Mutating a nanobody against a DUF982 protein

The starting design is a nanobody that sits against a largely helical surface of its target, a DUF982 domain-containing protein from Rhizobiaceae, using all three CDRs and part of its framework. All structures and changes in binding described here are computed predictions, not experimental observations.

Target sequence: MNNPWSKPVVVLIGEPPVETTVETTQAAAWAMIEDWPVEDGPLIDRALIVCAEVDGGKRKPEDARAAFVAAAEEAGVLVSA

Starting nanobody: QVQLQESGGGLVQPGGSLRLSCAASGDTFSIFWIGWYRQSPGKQRELVATIFPKGRTAHVYSVKGRFTISRENAKNAWYLQMNSLKPEDTGVYYCHANTKDEESSWGQGTQVTVSS

Predicted structure:
């Protein structure tokens, strides 16, 4: 089940950059894989693992939100959280 | 629907190697990413490794450097290469597909036993 987060996260990503609203674990993983401006970082790596753990039922969707916000801050793309 | 079938498990001595396979059939274009999980005796199922689109992988700390997840697109197959196996790696290994249509897709599991 891909439940929406209680509060969306807005990031500025893509080419050209556009404000993108992210509300789910699956959307967060897609954004980090397809549209992220940096290749690597400890926080994007962490966030991808957390997304997989949520998908496997081990973690709550809000854990993926928190990890995604941290990765967005790392990449300098966080607009609002 | 996506159907997943694991294979390649078995009994191995510590320090040995095994290669697990996950074969997908059905609506395989709906697969977004694949994860390998394991369930050790008396524990909850836990993530081991994940492969995302464009070949990006992630491994949990306990297996990093020893296990490698990979994909063979032509065969709709995913692999977990397990090297330097330890007794604590013993468990049932499952593959899991994240799909676009909200249905959870798990394989049946394959037993891996690392015994001295």
């Amino acid at each position: 089940m891909n439940n929406p987060w209680s509060k969306p996260v807005v990031v500025l990503i893509g080419e050209p950059p556009v404000e993108t609203t992210v509300e789910t674990t699956q959307a967060a993983a897609w954004a980090m894989i397809e549209d992220w401006p940096v290749e690597d970082g400890p926080l994007i790596d962490r966030a991808l693992i957390v997304c997989a753990e949520v998908d496997g039922g081990k973690r709550k969707p809000e854990d993926a939100r928190a990890a995604f916000v941290a990765a967005a801050e790392e990449a300098g793309v966080l607009v609002s959280a | 629907q996506v159907q997943l079938q694991e294979s390649g498990g078995g009994l191995v001595q510590p320090g040995g190697s095994l290669r697990l396979s996950c074969a997908a059939s059905g609506d395989t274009f709906s697969i977004f990413w694949i994860g390998w999980y394991r369930q050790s005796p008396g524990k909850q199922r836990e993530l081991v490794a994940t492969i995302f689109p464009k070949g990006r992988t992630a491994h949990v700390y306990s297996v990093k450097g020893r296990f490698t997840i990979s994909r063979e697109n032509a065969k709709n197959a995913w692999y977990l290469q397990m090297n330097s196996l330890k007794p604590e790696d013993t468990g049932v290994y499952y593959c899991h597909a994240n799909t676009k249509d909200e249905e959870s897709s798990w394989g049946q599991g394959t037993q891996v036993t690392v015994s001295s």

Numbering is sequential along each chain, not by an antibody scheme. In CDR1, Phe32 rests on target Gln26 and Trp30, while Trp33 hydrogen bonds to target Asp55. CDR2 covers the target's hydrophobic Ile33, Leu48 and Ile49, and its Lys54 and Arg56 form salt bridges with target Glu34 and Asp45, respectively. CDR3 reaches target Gln26 and Asp55, and the framework leans on target Ala52, Glu53 and Gly56. Each step mutates the reference, the best design so far, and is compared with it.

The first step, F52Y, is predicted to strengthen binding. Binder Phe52 lies against target Ile33 and Leu48. Tyrosine keeps both contacts, adds target Ala29, and hydrogen bonds to the backbone of target Leu48 and Ala52. The hydroxyl probably anchors a ring that already fits, outweighing the loss of binder Tyr37's hydrogen bond to target Gly56. This design becomes the reference.

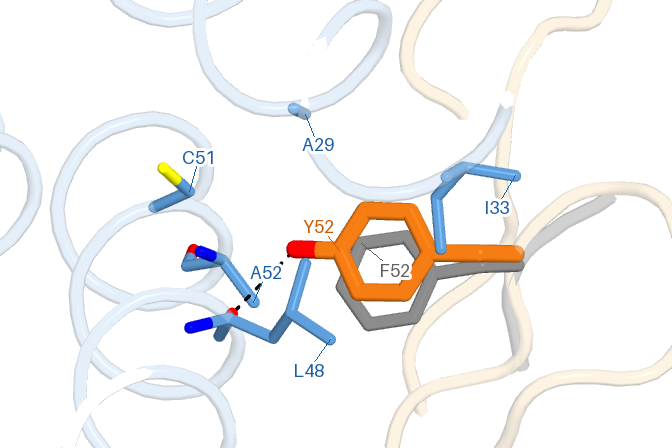
F52Y beside target Ala29, Ile33, Leu48 and Ala52, with the old side chain gray, the new one orange and target residues blue. Throughout, dashed lines are the polar contacts of just the one model drawn; the text counts only contacts that most of the models share.

Next come D101S and E102G in CDR3, and predicted affinity is much lower. In the reference, binder Asp101 has no stable contact and Glu102 touches target Asn2. The mutant cannot be placed reliably on the target, so there are no new contacts to interpret.

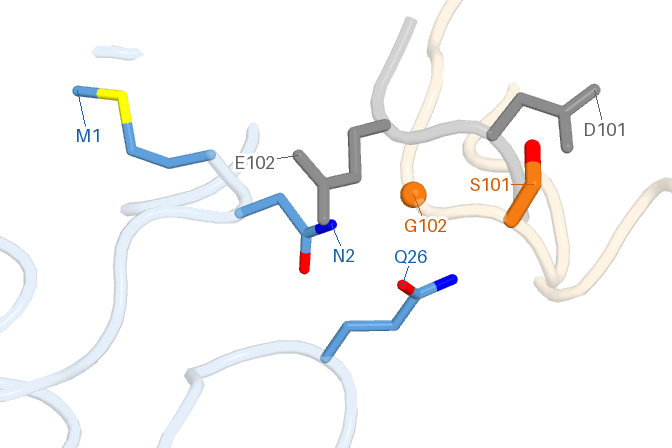
D101S and E102G near target Met1, Asn2 and Gln26.

Pairing I34V with E102G also comes out far behind in the prediction, again without a dependable binding orientation. Binder Ile34 has no lasting contact with the target. Suspicion falls on the shared glycine, which could loosen CDR3, but neither step isolates it.

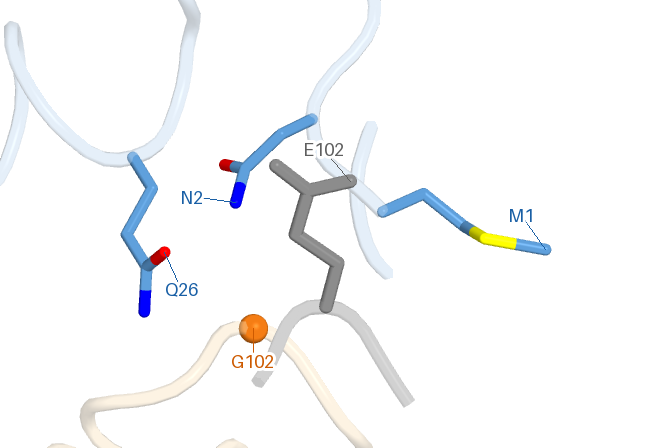
E102G with target Met1, Asn2 and Gln26.

F32Y is expected to reduce affinity sharply. Binder Phe32 lies against target Gln26 and Trp30, whereas with tyrosine the complex has no well-defined arrangement. The site may lack room or a partner for the hydroxyl, though there are no new contacts to confirm that.

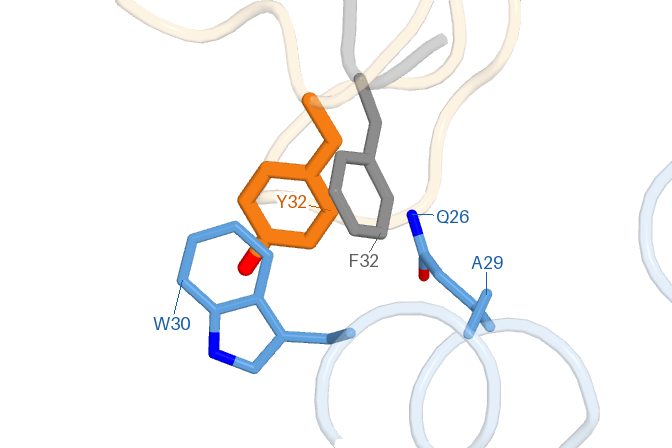
F32Y beside target Gln26, Ala29 and Trp30.

With S104N, predicted affinity is lower. Binder Ser104 makes no consistent contact, and asparagine only grazes target Asp55, so the contacts do not explain the loss. The reference still carries F52Y alone.

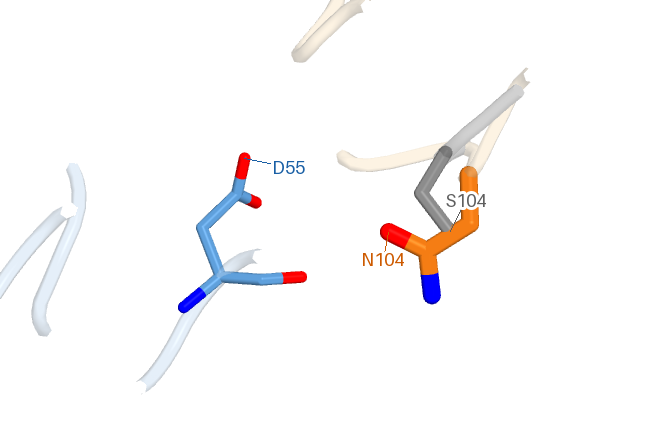
S104N near target Asp55.

W33N and G55N together are expected to enhance affinity greatly. Binder Trp33 lies across target Gln26, Ala29 and Asp55, hydrogen bonding to the last, while Asn33 merely brushes target Ala52 and Asp55. Binder position 55 has no stable contact before or after. Elsewhere, binder Val60 gains target Ile49, binder Lys64 forms a salt bridge with target Asp45, and binder His96 meets target Gly56. Binder Tyr37 leaves that glycine, and binder Asn98 loses its hydrogen bond to target Gln26. Removing the bulky indole may let the nanobody settle differently, but Asn55 could also reshape CDR2. Both mutations enter the reference.

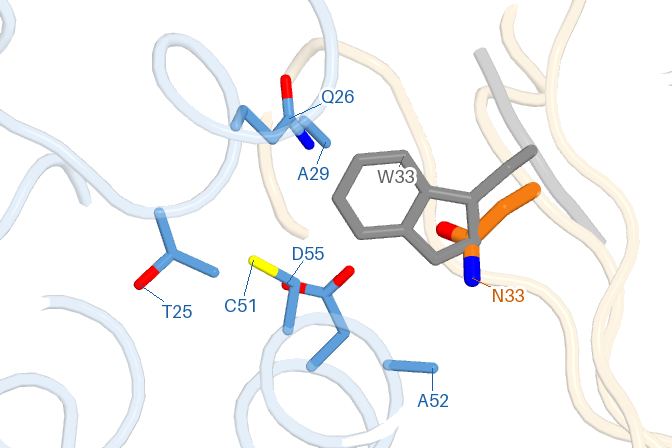
W33N among target Gln26, Ala29, Ala52 and Asp55.

The combination of K54R and T99N is predicted to weaken binding. Binder Arg54 retains the lysine's salt bridge with target Glu34 and also touches target Ile33. However, binder Thr99's backbone hydrogen bond to target Gln26 gives way to a glancing contact from asparagine. That loss is a plausible cause, although the two effects cannot be separated.

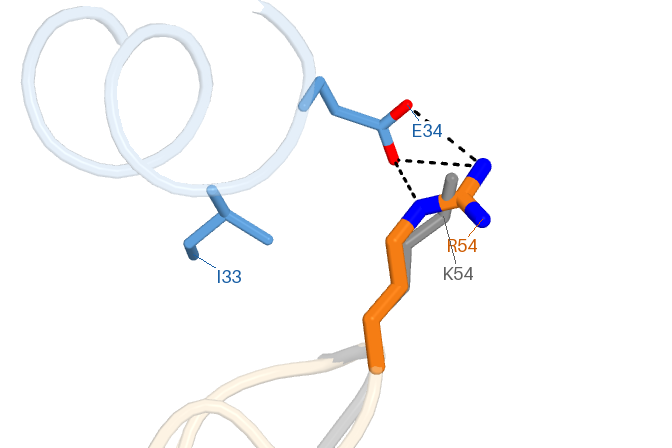
K54R beside target Ile33 and Glu34.

Predicted affinity is far lower with F32E and D101N. Binder Phe32 now spans target Gln26, Ala29 and Trp30; glutamate hydrogen bonds to Gln26 and still touches Trp30, but gives up Ala29. Binder position 101 loses a faint contact with target Met1, while binder Leu47 and Pro53 come off target Ala52 and Trp30, respectively. A carboxylate is probably a poor substitute for a ring on this mostly nonpolar patch.

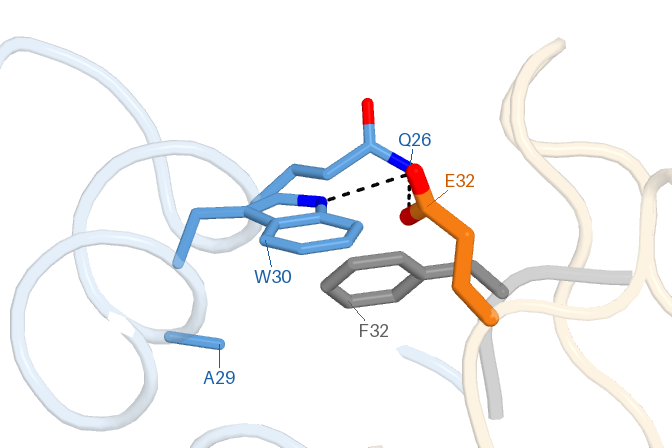
F32E with target Gln26, Ala29 and Trp30.

Y52H comes out behind in the prediction. Histidine keeps only target Ile33, losing the tyrosine's packing against target Ala29 and Leu48 and both backbone hydrogen bonds. As with phenylalanine, the shorter side chain seems unable to reach the backbone that the tyrosine hydroxyl engages.

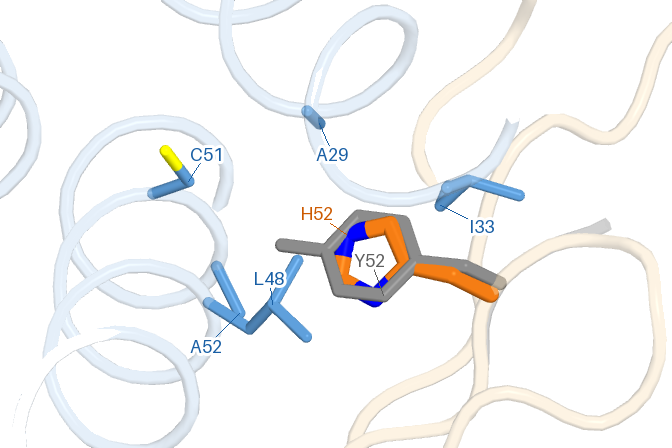
Y52H among target Ala29, Ile33, Leu48 and Ala52.

A58F is predicted to weaken binding substantially. Binder Ala58 touches only target Ile49, and phenylalanine adds target Asp45 and Leu48. Binder Lys100 and Glu102 also gain contacts, with target Trp30 and Asn2. Yet binder Leu47, Tyr52 and Pro53 lose target Ile49, Ala29 and Trp30, respectively. The ring appears to act as a wedge, making its own contacts at its neighbours' expense.

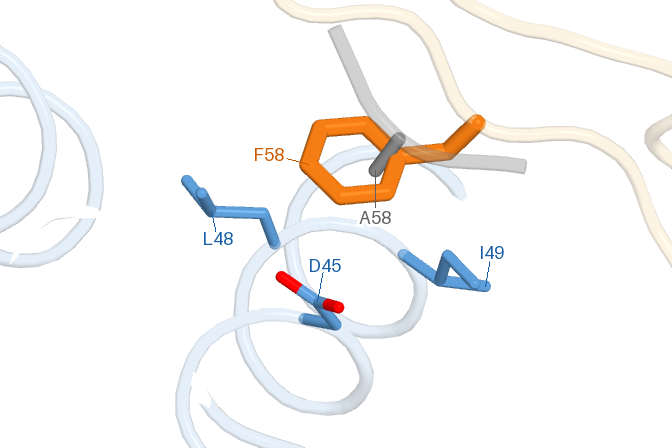
A58F beside target Asp45, Leu48 and Ile49.

The next step combines F32I with R56K and falls far behind in the prediction. Binder Ile32 keeps target Gln26 and Trp30 but misses Ala29. Binder Lys56 still touches target Leu48 and bonds to the backbone of target Glu39, but lacks the arginine's contact with target Ile33 and salt bridge with target Asp45. Binder Leu47 also loses target Ala52, while binder Glu102 gains a hydrogen bond to target Asn2. Arginine's broad guanidinium probably bridges partners that lysine cannot, though either mutation could drive the result.

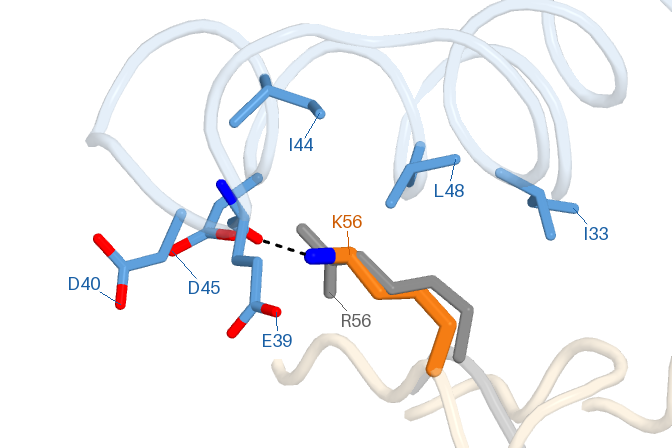
R56K among target Ile33, Glu39, Asp45 and Leu48.

F32V with H59L is expected to reduce affinity markedly. Of the phenylalanine's partners, valine retains only target Trp30. Binder position 59 skims target Ile49 with either side chain, and binder Glu102 gains a hydrogen bond to target Asn2. The lost aromatic coverage is the likelier explanation. The reference remains F52Y, W33N and G55N.

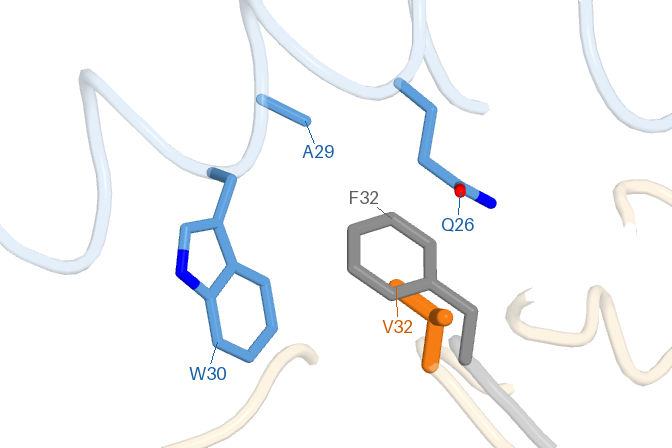
F32V near target Gln26, Ala29 and Trp30.

With P53I and N98R, predicted affinity is higher. Binder Ile53 extends the proline's contact with target Trp30 to target Ile33, and binder Arg98 replaces the asparagine's hydrogen bond to target Asp55 with a salt bridge. Binder Lys100 also reaches target Trp30, and binder Ser104 bonds to the backbone of target Asp55. Both the added hydrophobic surface and the charge pairing could contribute, and both mutations are carried forward.

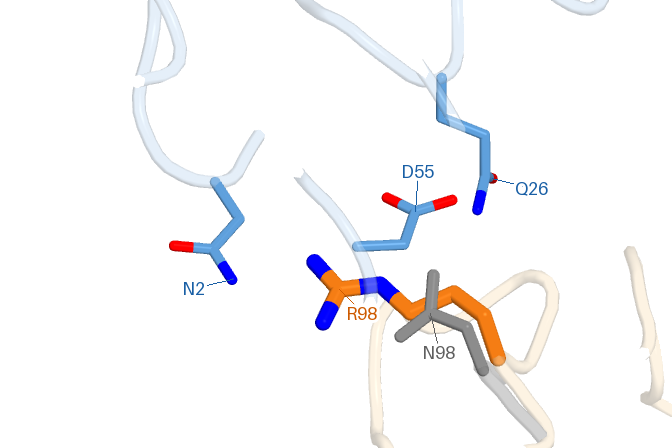
N98R with target Asn2, Gln26 and Asp55.

Introducing N33K and R98K is predicted to weaken binding. Binder Lys33 presses on target Ala52 and Asp55, which asparagine only brushes, and binder Lys98 preserves the salt bridge to that aspartate. However, binder Glu102 and Ser104 lose their hydrogen bonds to the backbone of target Asn2 and Asp55. Two lysines crowding one carboxylate may displace CDR3.

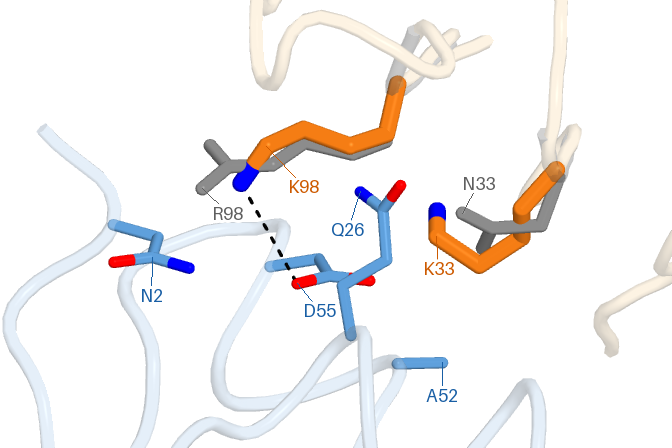
N33K and R98K near target Asn2, Gln26, Ala52 and Asp55.

For F32L with R98F, predicted affinity is lower. Binder Leu32 holds none of the ring's contacts, and binder Phe98 lies against target Gln26 and Asp55 but cannot form arginine's salt bridge. Binder His96, Thr99 and Lys100 lose contacts with target Asp55, Gln26 and Trp30, respectively. A new hydrogen bond from binder Asn33 to target Asp55 and a contact between binder Glu102 and target Met1 apparently do not compensate.

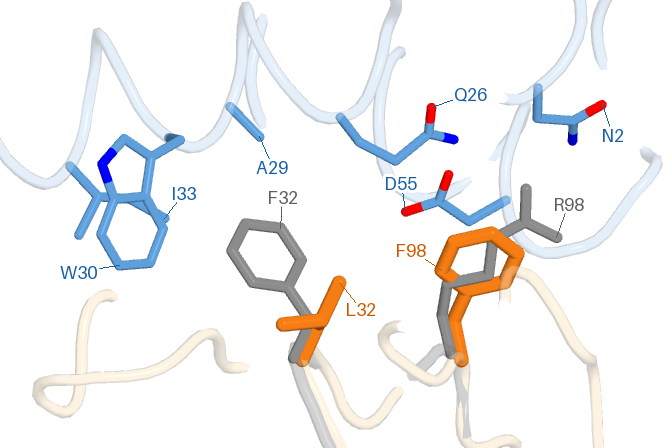
F32L and R98F among target Gln26, Ala29, Trp30 and Asp55.

I53D with T99S comes out far behind in the prediction. Binder Asp53 scarcely reaches target Trp30 and Ile33, which isoleucine covers. Binder Ser99 preserves the backbone hydrogen bond to target Gln26, although binder Glu102 loses contact with that glutamine. Placing a charge beside the hydrophobic patch is probably the larger cost, and the reference is unchanged.

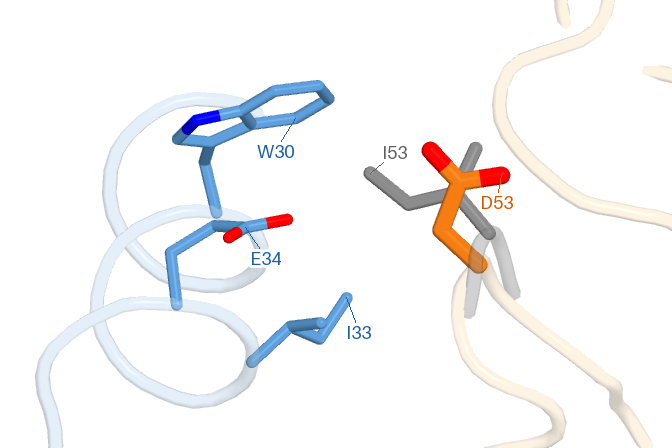
I53D beside target Trp30, Ile33 and Glu34.

The best design overall carries W33N, F52Y, P53I, G55N and N98R. Its predicted affinity is much higher than that of the starting nanobody, and its interface is modelled with confidence.

Final nanobody: QVQLQESGGGLVQPGGSLRLSCAASGDTFSIFNIGWYRQSPGKQRELVATIYIKNRTAHVYSVKGRFTISRENAKNAWYLQMNSLKPEDTGVYYCHARTKDEESSWGQGTQVTVSS

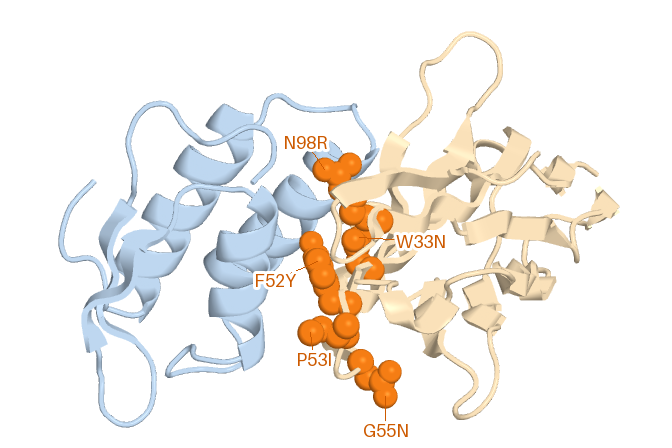
The final complex, with the target pale blue, the binder pale orange and side chains that differ from the start as orange spheres.

Against this target, the predictions favor hydrophobic cover over its Ala29, Trp30, Ile33, Leu48 and Ile49. The binder supplies this with phenylalanine at 32, tyrosine at 52 to reach the target backbone, a nonpolar residue such as isoleucine at 53, and a small alanine at 58. Around that patch, they favor binder Lys54, Arg56 and Arg98 opposite target Glu34, Asp45 and Asp55, along with asparagines at binder positions 33 and 55 and a CDR3 backbone that holds target Gln26. The preferences at binder positions 32, 52 and 58 have support from single mutations, while the others are inferred from pairs.

In the binder, the predictions argue against replacing Phe32, shortening Tyr52, adding bulk at 58 or putting asparagine at 104. More tentatively, they disfavor an acid at 53, lysine in place of either interface arginine, and glycine at 102. Extra contacts at one position appear to be worth little when they disturb the packing around it.